A protein surface that mixes nonpolar side chains with charged ones poses a double problem: a binder has to cover the first kind without stripping water from the second and leaving them unpaired. Such a site, built of strands and loops, lay on a LuxR family transcriptional regulator from Embleya, and the binder was a nanobody. All structures and changes in binding described here were computed, not measured.

Target sequence, possibly a single domain: MDKLSLRTATKEQLASARSTSSGRSSVAMPGGSRRQLRQTLIALTAGNALDRHENPGEASLIVLTGHIRLSAGDDSVEGTSGDLLVVPEEPHTVEAVEDSAVILTVGTSGTTAGA

Starting nanobody: QVQLVESGGGLVQPGGSLRLSCAASGFTLSSYSMSWVRQAPGEGFEWVSSIFRSGSTDDGDSAKGRFTTSRDDAKNTLYLQMSNLQPEDTGVYYCATGARWGFIDFFDSWGQGTQVTVSS

Structure prediction before any mutation:
Amino acid sequence: MDKLSLRTATKEQLASARSTSSGRSSVAMPGGSRRQLRQTLIALTAGNALDRHENPGEASLIVLTGHIRLSAGDDSVEGTSGDLLVVPEEPHTVEAVEDSAVILTVGTSGTTAGA
Amino acid sequence: QVQLVESGGGLVQPGGSLRLSCAASGFTLSSYSMSWVRQAPGEGFEWVSSIFRSGSTDDGDSAKGRFTTSRDDAKNTLYLQMSNLQPEDTGVYYCATGARWGFIDFFDSWGQGTQVTVSS
């Protein structure tokens, strides 16, 4: 059994993000070699964005602190601490309106092929 | 079982071109995001490019303008067309299920890789 304090990890990753020119930092959550469920804590400083992406699998974002904007096409939604955002399949961007930390959860399909 | 088999590597001169192939079996390649990832000698892995289920692509900085990722759904095969190769492109090239999201890599199943060597 493994444990990670999200409060501690958020503080550490925000400090790291603030100290780099990219304005971003991340750490993988405990669960190591589990390939179907991937969870990553991501810190972004204000004004930084993750460019337009498509999902690597089904995905959600949980906002631990700060303020993010998730946009796809003409639609957008904003999230603050305690919000969960469902990441669309369409190409999307994630922008930090202020210094923010989020949990990205990605569920891969494993080995299931389309039938 | 899921398998990915890369081929098409070899020795080329600087400025040359290669086309890498990745044959998938045991799953439908177009049902997943797919990526090319490379490893130079003594280095870590570098994401090269991804193709998503939609067919759209995303390229790493080293690949922009020189490499093209494509997919042939009928042959269940992923391709990497490389042009204007330089010594810095030397390494083992892998195909993998998954993609880069932002700056985070989500790779799952990997092939054995194919060696690309650009002569010094």

Residues were numbered sequentially along each chain, not by an antibody scheme. Each design was made from the running best, initially the starting nanobody, by changing its binding loops (CDR1, CDR2 and CDR3).

## Design 1

Where F27V/D108F was made, predicted affinity climbed. The starting nanobody had no reliable placement on the target, but this one did. Its F108, in CDR3, lay against target Q36, R38 and T108, while V27, in CDR1, made no lasting contact. A ring probably suited these side chains' carbon portions better than a strongly hydrated carboxylate, although neither change was tested alone. Both were carried forward.

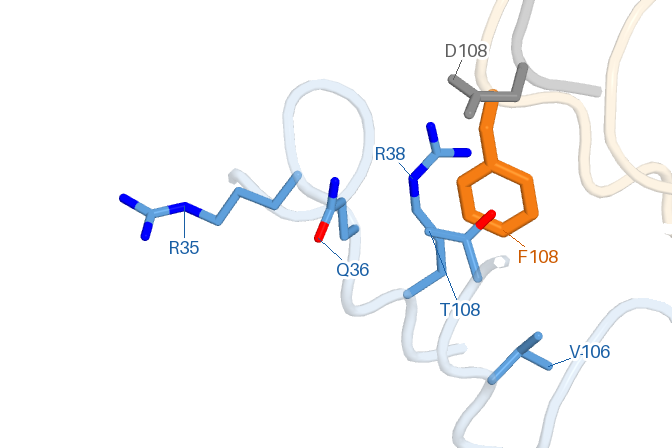
D108F is shown with the old side chain gray, the new one orange, and target residues including Q36, R38 and T108 blue. Dashes in these pictures mark polar contacts in a single prediction; only those that persist from model to model count as bonds in the text.

## Design 2

Against the running best, the S33V/W101Q variant lost heavily on predicted affinity, and its placement became uncertain. In CDR3, W101 had nestled among target residues including I42, L50, V94 and L104 and hydrogen-bonded to H92. Glutamine offered far less nonpolar surface. In CDR1, valine lacked the hydroxyl through which S33 had bonded to the backbone of target N55.

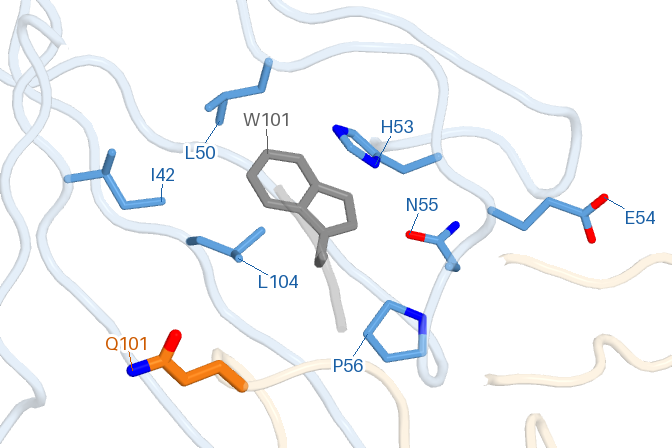
W101Q is overlaid on the earlier pose beside target I42, L50 and L104.

## Design 3

The binder was altered by S33T/G98A/F108W, and its modelled grip was greatly loosened. No dependable complex emerged. All three residues grew: binder positions 33 and 98 near target P56, and 108 beside target R38. Crowding was a plausible cause, but could not be traced to one position.

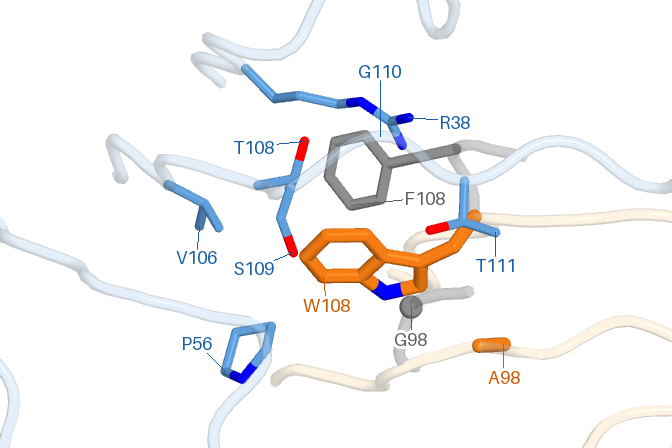
F108W/G98A appears with target R38, P56, V106 and T108.

## Design 4

Where Y32F/F106R/F108P was introduced, computed affinity fell sharply and the binder could not be placed reliably. In CDR3, F106 had rested against target R38, P56, L104 and V106, so arginine would have brought a positive charge beside another and into nonpolar surroundings. Proline removed the aromatic ring at binder position 108, and Y32, which had met target S109, lost its hydroxyl.

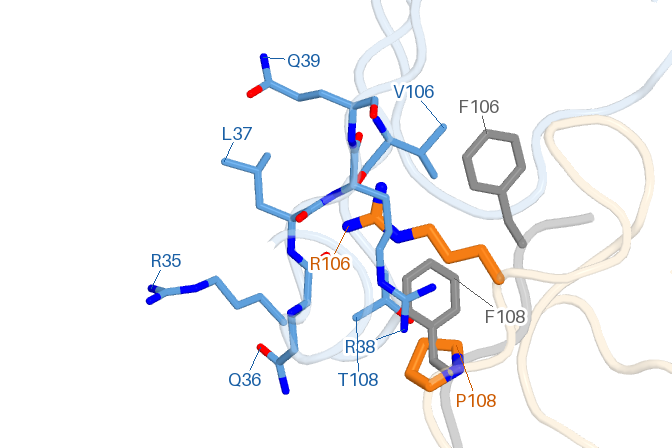
F106R/F108P is overlaid on the earlier pose near target Q36, R38 and V106.

## Design 5

Against the running best, I104V/F106I won on predicted affinity and was carried forward. Binder V104 still met target T40 and I42, while I106 kept target R38, P56 and V106 but gave up L104. Binder F52, W101 and F108 newly reached target N55, L61 and G107, respectively. Smaller side chains that remained nonpolar may have let CDR3 settle closer.

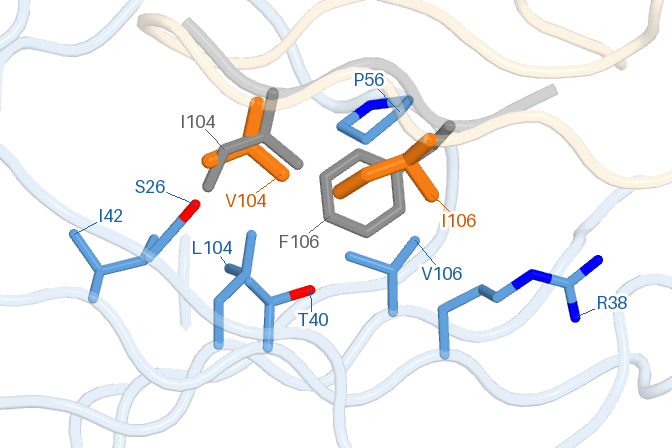
I104V/F106I is drawn with target R38, T40, I42, P56 and V106.

## Design 6

R53K/G102R/V104G altered the binder, greatly loosening its expected grip and leaving its position unresolved. In CDR2, R53 had formed a salt bridge with target E89, and lysine preserved the necessary charge. The CDR3 changes were likelier causes: arginine added bulk and charge where glycine had grazed target L50 and H53, and V104G deleted the side chain covering target T40 and I42.

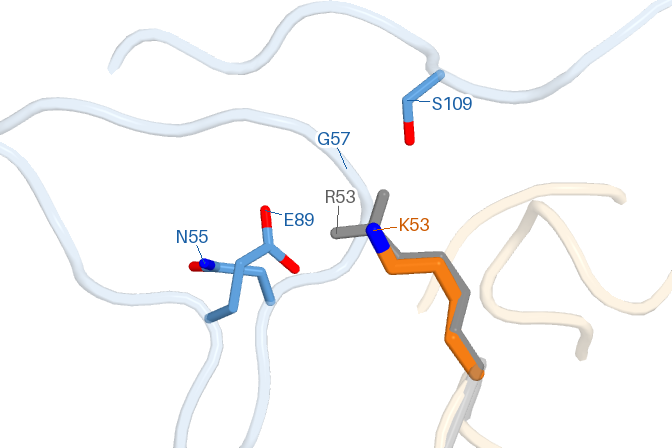
R53K is superimposed on the earlier pose near target E89 and S109.

## Design 7

With S31T/R53L/G98V, predicted affinity dropped steeply, and no trustworthy pose remained. Leucine could replace neither the salt bridge from binder R53 to target E89 nor its hydrogen bond to target S109. S31T and G98V added branched side chains near target G110 and P56, respectively, and may have contributed.

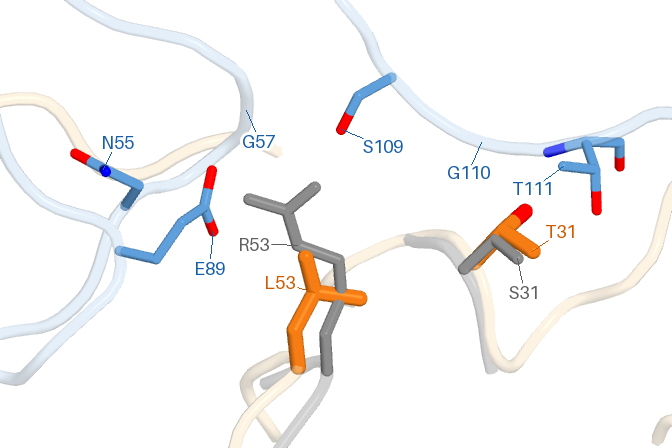
R53L/S31T is laid onto the earlier pose with target E89, S109, G110 and T111.

## Design 8

Against the running best, W101F/F108D lost by a wide margin on computed affinity, with no clear binding arrangement. Phenylalanine at binder position 101 was still aromatic, but smaller and without the indole NH that could bond to target H92. F108D restored the starting aspartate, removing the ring from target Q36, R38 and V106. Either loss could have mattered.

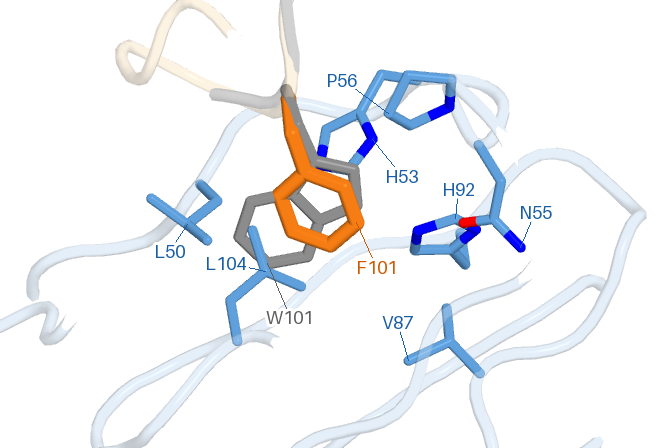
W101F is shown among target L50, P56, H92 and L104.

## Design 9

The binder received T28L/W101H/F103L, and its predicted hold was much weakened. Its placement was again uncertain. Histidine was smaller and more polar than tryptophan, while leucine probably covered less than binder F103, which had spanned target R24, S25, S26, I42 and L50. Binder T28 had bonded to target T111 through backbone atoms, so its side chain's role was unclear.

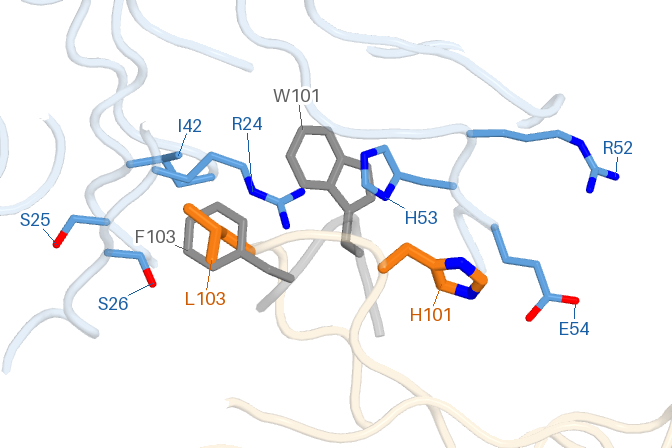
W101H/F103L appears with target R24, S25, S26, I42 and H53.

## Design 10

Where S33T/F52H was made, modelled affinity slipped. Threonine preserved serine's contacts with target N55 and P56, but histidine, in CDR2, kept target E54 and lost N55. Hydrogen bonds from binder T28 to target T111 and binder S54 to target E54 also disappeared, suggesting a shift beyond the changed residues.

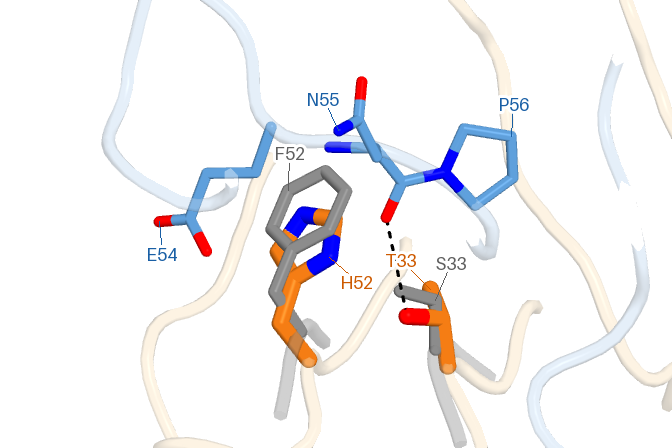
S33T/F52H is drawn beside target E54, N55 and P56.

## Design 11

Against the running best, S54N/S56Y/F108I lost badly on predicted affinity and had no settled pose. Binder S54 and S56, in CDR2, had both hydrogen-bonded to target E54, and larger side chains may have missed that geometry. Isoleucine kept binder position 108 nonpolar but lacked phenylalanine's flat face.

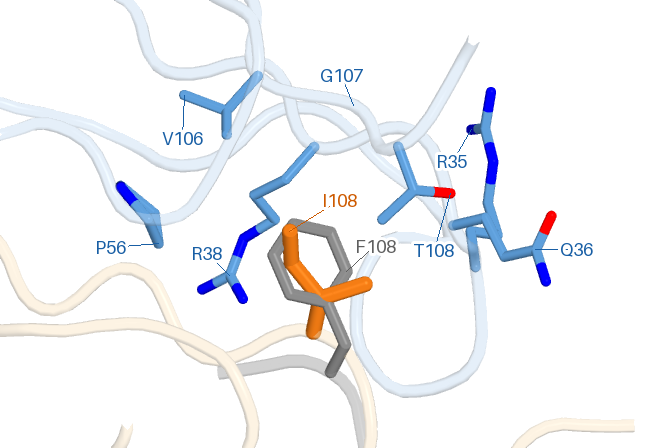
F108I is shown with target Q36, R38, V106 and T108.

## Design 12

The binder was changed by G26Y/S54K/F107I, which loosened its computed grip. Its Y26 gained a backbone hydrogen bond with target A113, and I107 retained the backbone bond to target R38. Binder K54, however, exchanged serine's hydrogen bond to target E54 for a glancing contact with E89, a possible source of the loss.

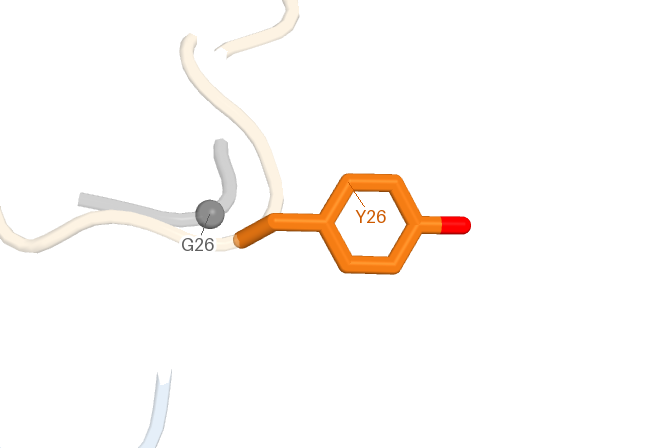
G26Y is shown with no target residue near enough to draw.

## Design 13

Where S33A/G102L was made, expected affinity declined. Binder A33 stayed against target P56 but could not hydrogen-bond to N55. Leucine made fuller contact with target L50 than glycine had, yet binder T28 lost its bond to target T111. Glycine's backbone freedom may have been worth more than the added contact.

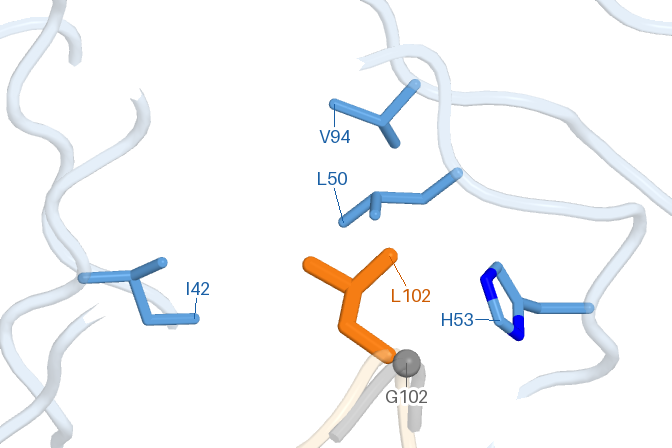
G102L appears beside target I42, L50, H53 and V94.

## Design 14

Against the running best, V104M/I106E lost heavily on modelled affinity, and the complex became ill-defined. Glutamate might have paired with target R38, but binder I106 had also covered target P56 and V106, where burying a charge was probably costly. Methionine may also have been too long beside target T40 and I42.

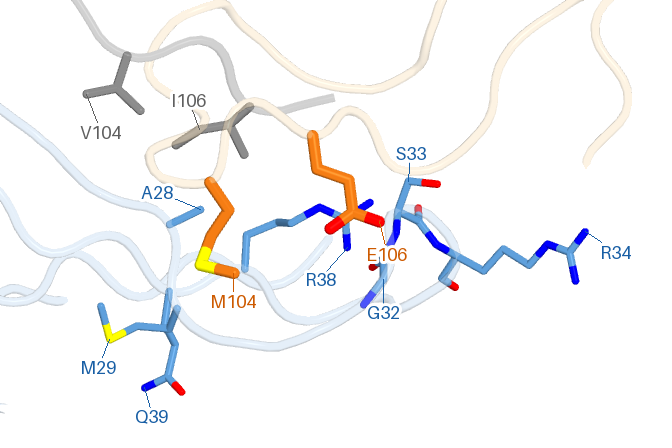
I106E/V104M is overlaid on the earlier pose with target M29, R34, R38 and Q39.

## Design 15

Y32T/R53P/A99Y altered all three loops, and the binder's predicted grip slackened. Its Y99 kept target P56 and added V106, but proline abolished the salt bridge to target E89, and T32 only brushed target S109 and G110, where tyrosine had rested. CDR1 also lost hydrogen bonds to target N55 and T111. These losses apparently outweighed the gain.

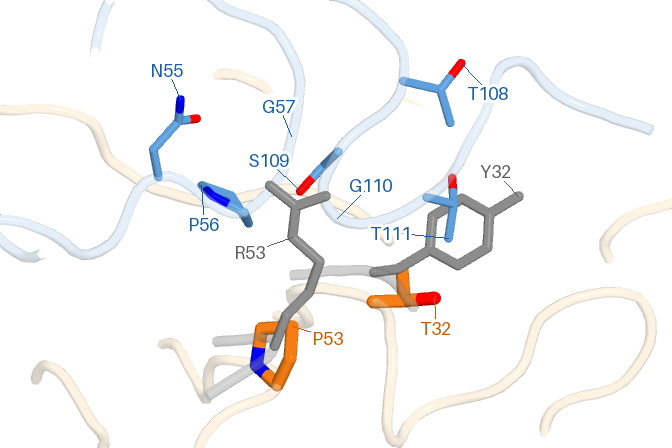
Y32T/R53P is drawn with target P56, S109, G110 and T111.

## Design 16

With S31N/G102F, computed affinity fell. The new ring reached target L50, D51, H53, H92 and V94, far more than glycine had. Meanwhile, binder positions 28 and 31 lost their hydrogen bonds to target T111, and S33 left target N55 and P56. The ring may have displaced CDR1, or asparagine may have disturbed it directly.

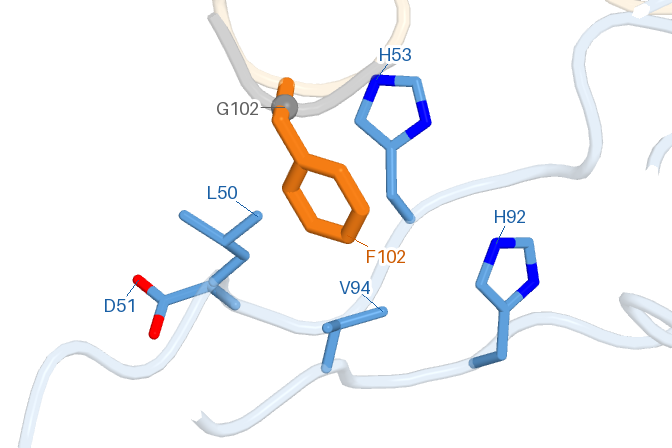
G102F is shown among target L50, D51, H53, H92 and V94.

## Design 17

Against the running best, V27R/S33A/R53K won on predicted affinity, and all three changes were kept. Binder K53 retained the salt bridge to target E89, and A33 still met target P56, but their predecessors' hydrogen bonds to target S109 and N55 were gone. Binder R27, like valine, only skimmed the target near T111. These contacts did not explain the gain. S33A and R53K had each appeared in losing designs, a reminder that a combined result did not judge each change.

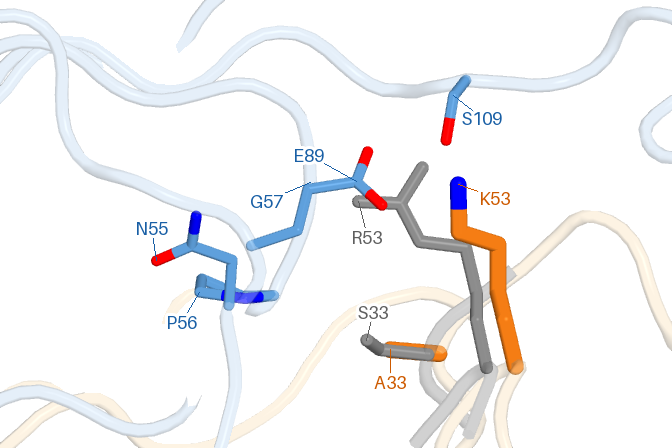
R53K/S33A appears with target N55, P56, E89 and S109.

## Design 18

The binder was altered by S31G/T97R/I106V, and its modelled grip was greatly loosened. Glycine lost serine's hydrogen bond to the backbone of target T111, arginine made fuller contact with target T108, and valine kept isoleucine's partners. The lost bond and a smaller nonpolar side chain may have contributed, but the contacts did not account for so large a fall.

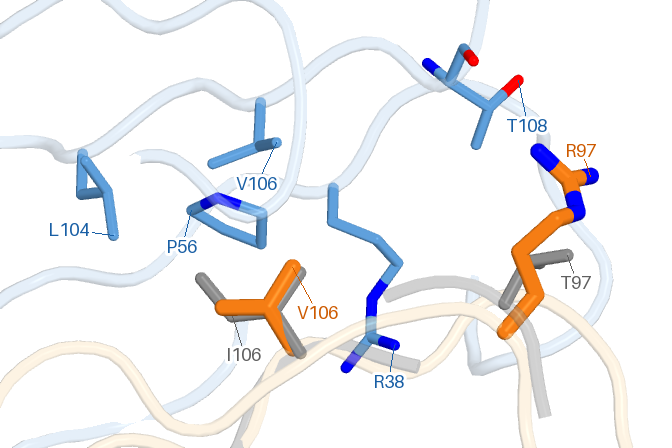
I106V/T97R is drawn with target R38, P56, V106 and T108.

## What the predictions favored

Design 17 was the best overall, differing from the start by F27R/S33A/R53K/I104V/F106I/D108F. It was predicted to bind far better than the starting nanobody, with moderate confidence in its interface.

Final sequence: QVQLVESGGGLVQPGGSLRLSCAASGRTLSSYAMSWVRQAPGEGFEWVSSIFKSGSTDDGDSAKGRFTTSRDDAKNTLYLQMSNLQPEDTGVYYCATGARWGFVDIFFSWGQGTQVTVSS

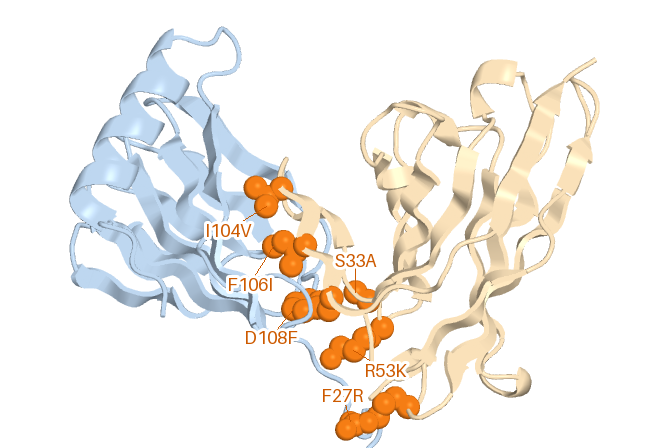
The whole final complex is shown with the target pale blue, the binder pale orange, and side chains that differ from the start as orange spheres.

The predictions favored a nonpolar CDR3 across the target's strands, although no change was tested alone. At its center, W101 met target I42, L50, L61, V94 and L104 and hydrogen-bonded to H92; every design replacing it fared far worse. Phenylalanine suited binder position 103, over target R24 to S26, and position 108, beside target Q36, R38 and T108. Compact branched residues, V104 and I106, suited target T40 and I42 and target P56 and V106, respectively, while the backbone of binder F107 bonded to target R38.

Around this core, the favored binder offered a positive charge at position 53 for target E89, serines at 54 and 56 for target E54, and S31 for the backbone of target T111. Its aromatic Y32 and F52 lay against target loops, and its small A33 and A99 flanked target P56.

The predictions disfavored designs that placed charge at binder position 106, replaced W101 or F108, removed the partners of the target's two glutamates, or enlarged G98 or G102. Added contact in one loop was not rewarded when contacts in another were lost.